# Substitutions in a minibinder designed against DNA polymerase mu

The starting design is a helical minibinder of 77 residues with no reliably predicted placement on its target, DNA polymerase mu from Theria. The target sequence used here may represent a single domain. All structures and binding outcomes below are computed, not measured.

Target sequence: GTPPSTRFPGVAIYLVEPRMGRSRRAFLTGLARSKGFRVLDACSSEATHVVMEETSAEEAVSWQERRMAAAPPGCTPPALLDISWLTESLGAGQPVPVECRHRLE

Starting design: SIDVEEFVREVKEIFKFDEEEAERALYELLRREADQISPDFVLELAEMLNRRQFRIFLELFLRVLEEKERERERRRQ

Predicted structure:
């Protein structure tokens, strides 16, 4: 069979839908997958990079606290990131290092 | 449909001006052409624009998609 087309081990992206909008999320998902990124359809413990739009630091932390309360002990929390991390990574064709300016908290 | 090479030339001319003017001009271009910009078109652009130009293009295009979706929703009300 055809091998999986993901290129970046250790990177699993989840795009948080309510704030991002359906059209934008679908477009970004298609583009990212075409560049070899793994994009998750649903939030799961596999996520390493969680991307949110129009989300305050407070909202991002609250979202993560709820998720971590349900997670297995010892899970590494994902990075909670502004859309800029994704758009820069797409422009580079590979995941860019996470910087303070990308983090929501 | 629009020609990628011609679009790139127009975008590069826009980027010769100061950043605020360039972003406004690029936004207006994208508003006009959004329906013809597919993921495949964007992949071609990624090969022809530098990293900064592509990032700005993509961020503005995503804003245009949001604006057009909101306009469609307002018309249904």
């Amino acid at each position: 069979g055809t091998p999986p087309s993901t290129r970046f081990p250790g990177v699993a992206i989840y795009l948080v839908e309510p704030r991002m909008g359906r059209s934008r999320r679908a477009f970004l998902t298609g583009l990212a997958r075409s560049k070899g990124f793994r994009v998750l359809d649903a939030c799961s413990s596999e996520a390493t990079h969680v991307v949110m739009e129009e989300t305050s630091a407070e909202e991002a932390v609250s979202w993560q606290e709820r998720r971590m309360a349900a997670a297995p002990p010892g899970c590494t929390p994902p990075a909670l990131l502004d859309i800029s991390w994704l758009t820069e990574s797409l422009g580079a064709g590979q995941p860019v290092p996470v910087e303070c300016r990308h983090r929501l908290e | 449909s629009i020609d990628v090479e011609e679009f790139v030339r127009e975008v590069k001319e826009i980027f010769k001006f100061d950043e605020e003017e360039a972003e406004r001009a690029l936004y207006e271009l994208l508003r006009r052409e959004a329906d013809q910009i597919s993921p495949d078109f964007v992949l071609e652009l990624a090969e022809m624009l530098n990293r900064r130009q592509f990032r700005i293009f993509l961020e503005l295009f995503l804003r245009v998609l949001e604006e057009k979706e909101r306009e469609r929703e307002r018309r249904r009300q």

Each trial modifies the baseline, the best design so far, and is compared with it. Residues belong to the binder unless identified as the target's.

## 1. L43->M + R55->E + F61->L

Looking at L43->M + R55->E + F61->L, the predicted binding verdict is neutral. Position 43 in helix 3 and position 61 in helix 4 stay hydrophobic, while position 55 in helix 4 reverses charge. Neither design docks convincingly, and the baseline is kept.

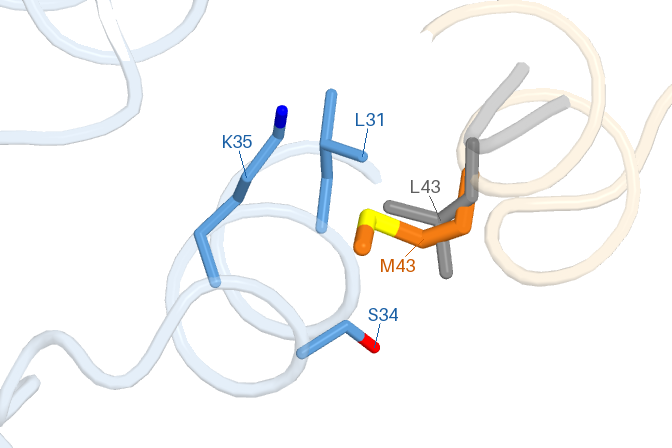
L43->M, with the old side chain in gray, the new one in orange, and target L31, S34 and K35 in blue. The close-ups each come from a single predicted structure, whose polar contacts are dashed; the discussion ignores those that don't recur across predictions.

## 2. L43->Q + F61->E

For binding to the target, L43->Q + F61->E is predicted to be detrimental. Both hydrophobic side chains become polar. Losing nonpolar surface may be the cost, but no dependable contacts support that inference, and the substitutions are dropped.

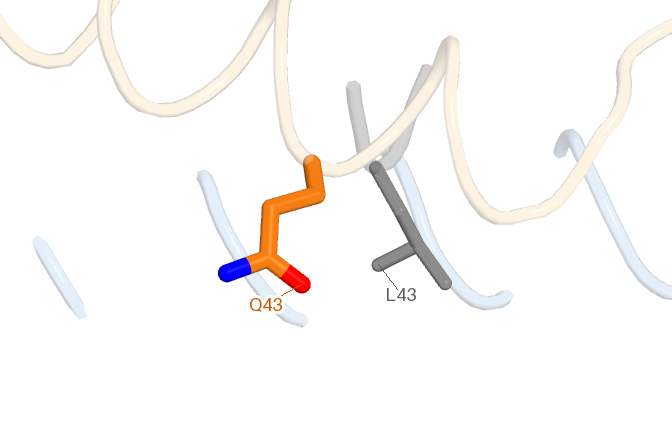
L43->Q, with the old binder laid onto the new pose and no target residue near enough to draw.

## 3. R51->E + F54->H

Under the R51->E + F54->H variant, interaction with the target is expected to be disfavored. Helix 4 receives a charge reversal and a more polar ring. Placement remains uncertain, so contacts cannot explain the decline. The baseline stands.

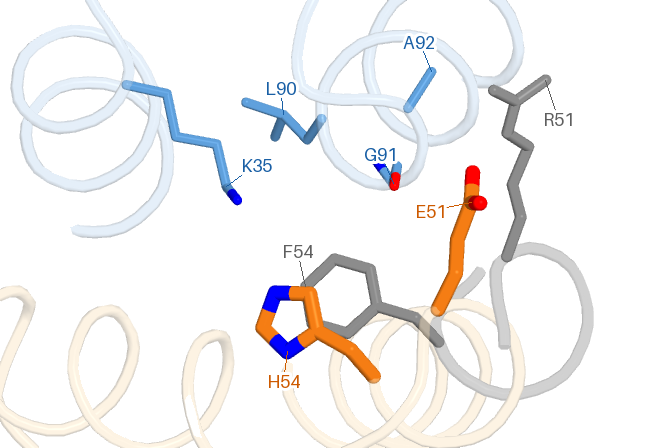
R51->E + F54->H, with target K35, L90, G91 and A92.

## 4. F54->S + E59->D + L65->T

F54->S + E59->D + L65->T likely makes a poorer binder than the baseline. Helix 4 loses two large hydrophobic groups, and an acidic side chain shortens. With no settled complex, the cause is unresolved, and none of the substitutions is kept.

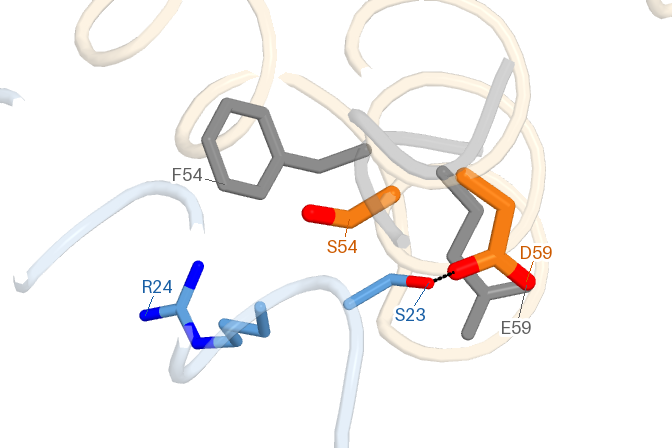
F54->S + E59->D, with target S23 and R24 and the old binder laid onto the new pose.

## 5. L43->F

With L43->F, predicted binding goes down. An aromatic ring may be too bulky for this helix 3 position, although neither model locates it reliably against the target. Leucine stays.

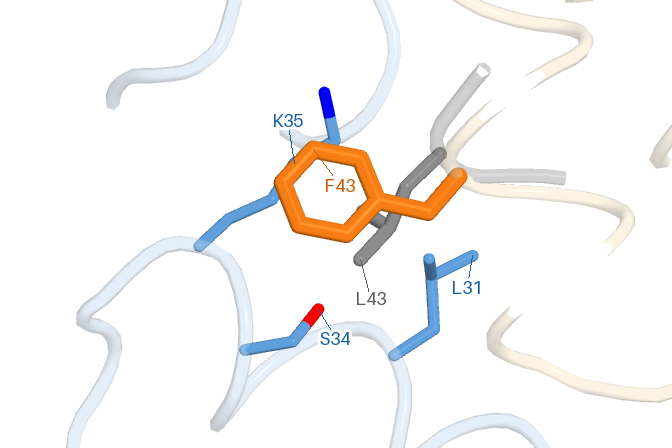
L43->F, with target L31, S34 and K35.

## 6. R55->H

The bottom line on R55->H is poorer predicted binding. Histidine lacks the reach and steady positive charge of arginine, but there are no trustworthy contacts to show whether either matters. The starting design remains the baseline.

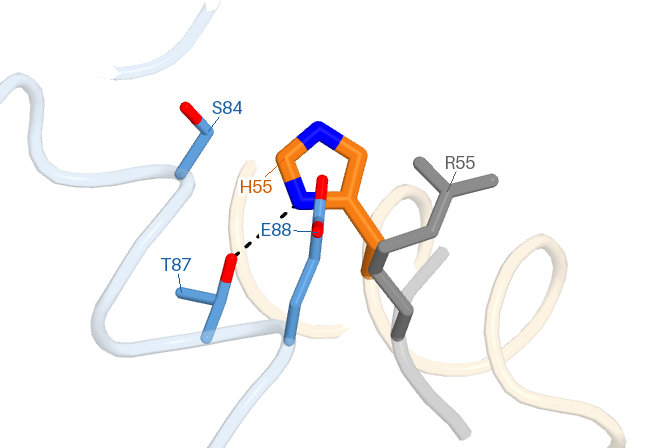
R55->H, with target S84, T87 and E88.

## 7. P39->E + R51->A

Looking at P39->E + R51->A, the computed binding verdict is favorable. The binder now takes a defined position. In helix 3, E39 rests against target G30 and hydrogen-bonds to the backbone of target L31. In helix 4, A51 only grazes target G91 and A92.

Replacing proline frees the backbone and adds a polar group, while alanine may fit where arginine was too large. The trial does not separate these possibilities. Both substitutions enter the baseline.

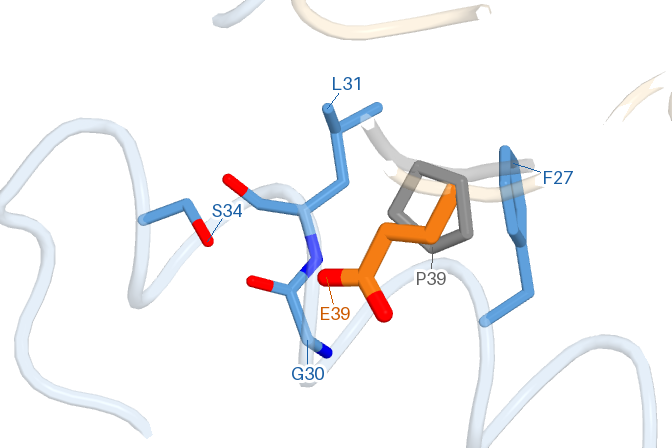
P39->E, with target F27, G30, L31 and S34.

## 8. A51->L + E59->F + R72->N

For modelled binding, A51->L + E59->F + R72->N is strongly detrimental, and the defined placement is lost. In the baseline, E59 lies against target T87 and hydrogen-bonds to it, a bond that a phenylalanine side chain cannot make. Leucine at 51 may also crowd target G91 and A92. R72, farther along helix 4, has no persistent target contact, though an indirect effect is possible. All three substitutions are discarded.

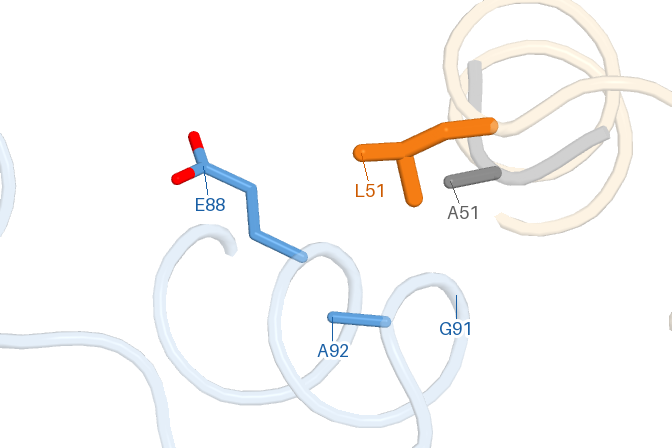
A51->L, with target E88, G91 and A92.

## 9. R55->H + L58->W

Under R55->H + L58->W, interaction is predicted to be heavily disfavored. Baseline R55 lies along target T87 and E88, and L58 in helix 4 nestles among target F27, L31, T87 and L90. The variant no longer docks reliably. Tryptophan may overfill this largely hydrophobic site, but R55->H was unfavorable alone in trial 6 and may share the cost. Neither is retained.

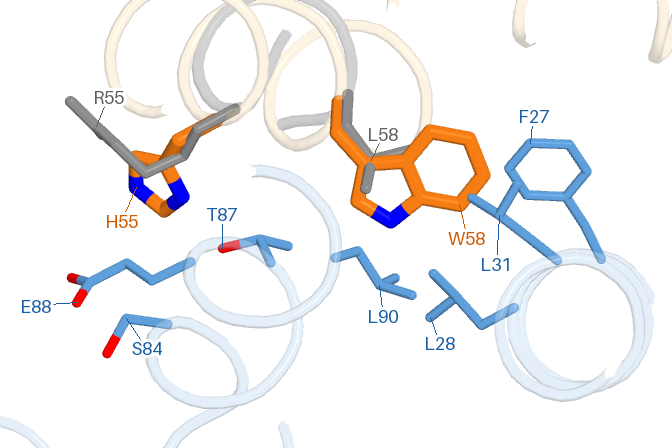
R55->H + L58->W laid onto the earlier pose, with target F27, L28, L31, S84, T87, E88 and L90.

## 10. L43->F

L43->F in the current design likely gives a far poorer binder than the baseline. Leucine fits against target L31 and S34, whereas phenylalanine leaves the binder without a clear placement. Together with trial 5, this suggests that a rigid ring fits poorly against this target helix. L43 is kept.

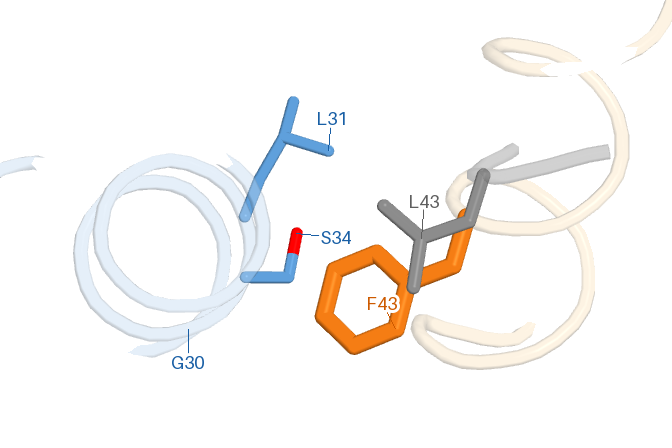
L43->F, with target G30, L31 and S34.

## 11. A46->R

With A46->R, computed binding goes down sharply. A46 in helix 3 just brushes target K35, and the arginine variant has no dependable binding mode. A long, positive side chain beside that lysine could cause both crowding and repulsion. The baseline is unchanged.

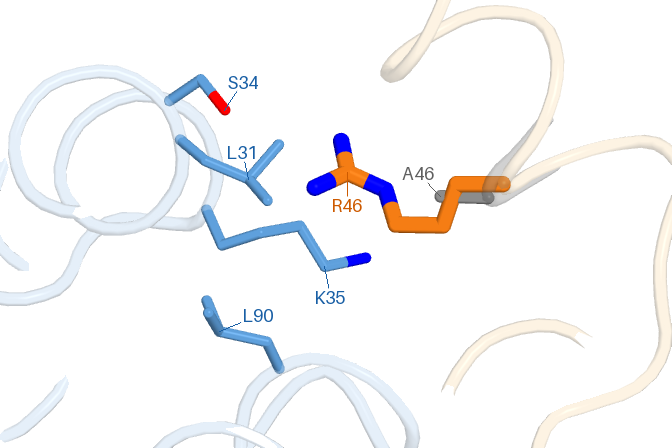
A46->R, with target L31, S34, K35 and L90.

## 12. L65->M

The bottom line on L65->M is greatly improved predicted binding. Leucine contacts target R24, while methionine keeps that contact and also reaches target F27. Neighboring binder E66 gains a salt bridge to target R24. The longer, unbranched side chain may adapt better to the arginine stem and the aromatic ring. M65 is carried forward.

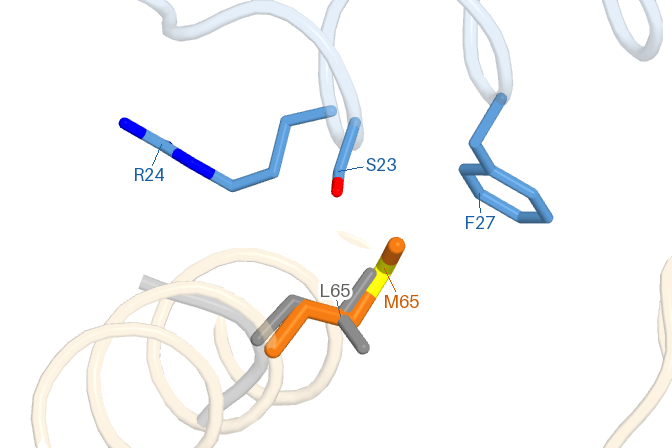
L65->M, with target S23, R24 and F27.

## 13. E13->R + V42->A + E66->R

Looking at E13->R + V42->A + E66->R, the predicted verdict on binding is favorable. E66 pairs with target R24 but lies near the like charge of target E53. R66 instead forms salt bridges with E53 and E54 in a target loop, while still touching target R24 despite their shared charge. In helix 3, A42 retains valine's contact with target F27 but not with target L31. Position 13 in helix 1 makes no lasting target contact in either form.

Elsewhere, F54 gains target L31 and M65 gains target S23, while L58, L62 and M65 lose target F27. The new salt bridges plausibly outweigh these losses, but no substitution is isolated. All three join the baseline.

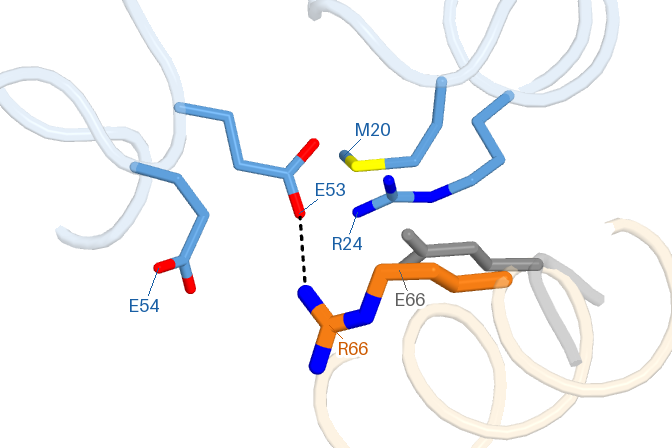
E66->R, with target M20, R24, E53 and E54.

## 14. F54->S + M65->H

For binding, F54->S + M65->H is expected to be severely detrimental. Baseline F54 covers target L31, L90 and G91, and M65 meets target S23 and R24. The variant cannot be placed with confidence. Serine probably leaves the hydrophobic patch uncovered, and histidine may lack methionine's adaptable fit. The pair is rejected.

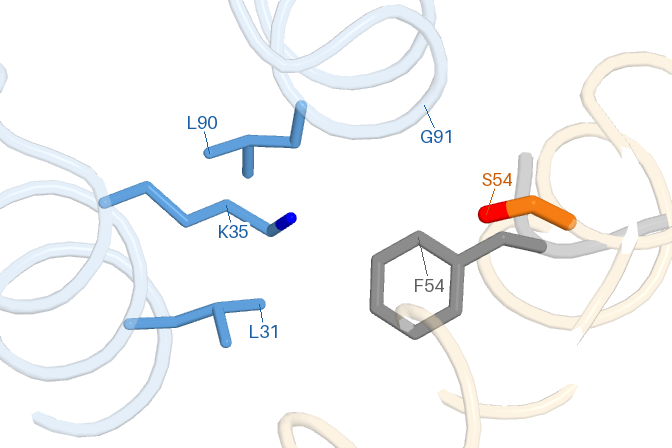
F54->S laid onto the earlier pose, with target L31, K35, L90 and G91.

## 15. E39->P + L43->H + F54->M

Under E39->P + L43->H + F54->M, the modelled interaction is strongly disfavored. Position 39 moves from target F27 and G30 to target A26. H43 only skims target S34, where leucine engaged target L31 and S34. M54 keeps target L31 but gives up target L90 and G91.

I37 gains target F27 and A42 gains target G30 and L31, yet R55 loses target E88, and E59 loses both its packing and its hydrogen bond with target T87. This suggests a shift that loosens the hold of helix 4. The baseline is retained.

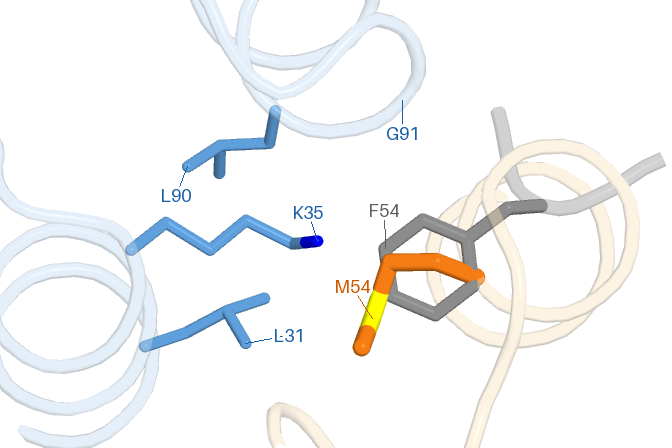
F54->M, with target L31, K35, L90 and G91.

## 16. A46->S + E67->D

A46->S + E67->D likely yields a better binder than the baseline. S46 turns alanine's marginal contact with target K35 into a hydrogen bond, while position 67 in helix 4 has no stable target contact before or after. L58 also gains target L28, and L43 loses target L31.

A small hydroxyl group plausibly suits the lysine where the large, positive arginine did not, although a contribution from D67 cannot be excluded. Both substitutions are kept.

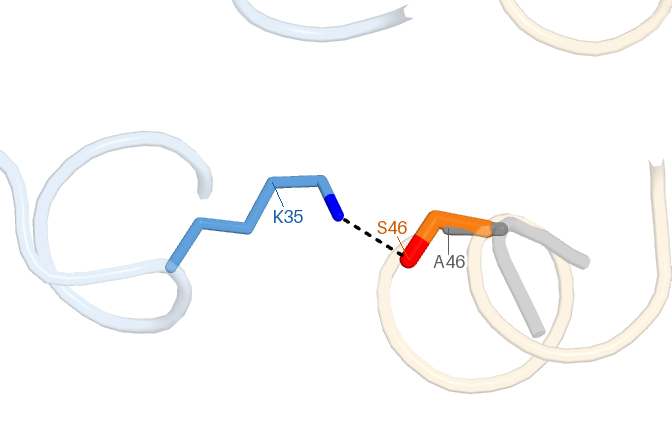
A46->S, with target K35.

## The final design

The best design comes from trial 16 and carries E13->R + P39->E + V42->A + A46->S + R51->A + L65->M + E66->R + E67->D. It has a confidently modelled interface and is predicted to bind far better than the starting design.

Final sequence: SIDVEEFVREVKRIFKFDEEEAERALYELLRREADQISEDFALELSEMLNARQFRIFLELFLRVMRDKERERERRRQ

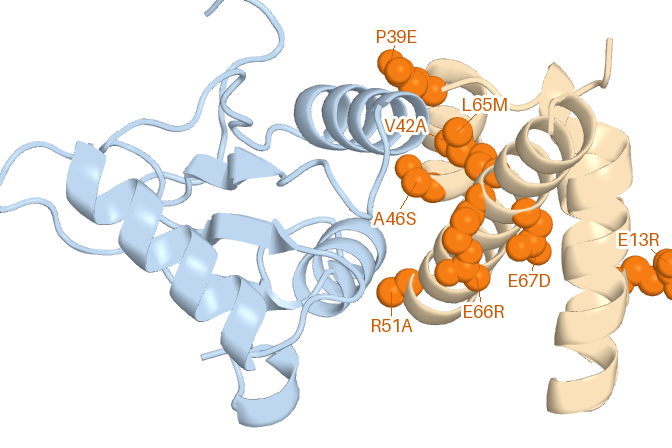
The final complex, with the target in pale blue, the binder in pale orange, and side chains that differ from the start as orange spheres.

## What the target favors

The predictions favor a hydrophobic face on binder helix 4. F54 and L58 together cover target L28, L31, T87 and L90, while F61, L62 and M65 extend across target S23, R24, F27 and L28. Flexible methionine at 65 is the only improvement isolated by a single substitution. Polar residues flank this face, with R55 along target T87 and E88, E59 hydrogen-bonded to target T87, and R66 paired with target E54.

On helix 3, the favored design has glutamate at 39 against target F27 and G30, alanine at 42 against target F27, and aliphatic leucine at 43 beside target S34 and K35. A small hydrogen-bonding residue at 46 meets target K35. Support for E39, A42 and S46, as for A51 and R66 in helix 4, comes from combined substitutions.

The predictions argue most directly against phenylalanine at 43, arginine at 46 and histidine at 55. With less certainty about individual causes, they also disfavor proline at 39, polar residues at 43, added bulk at 51 or 58, and giving up the phenyl ring at 54 or the hydrogen bond at 59.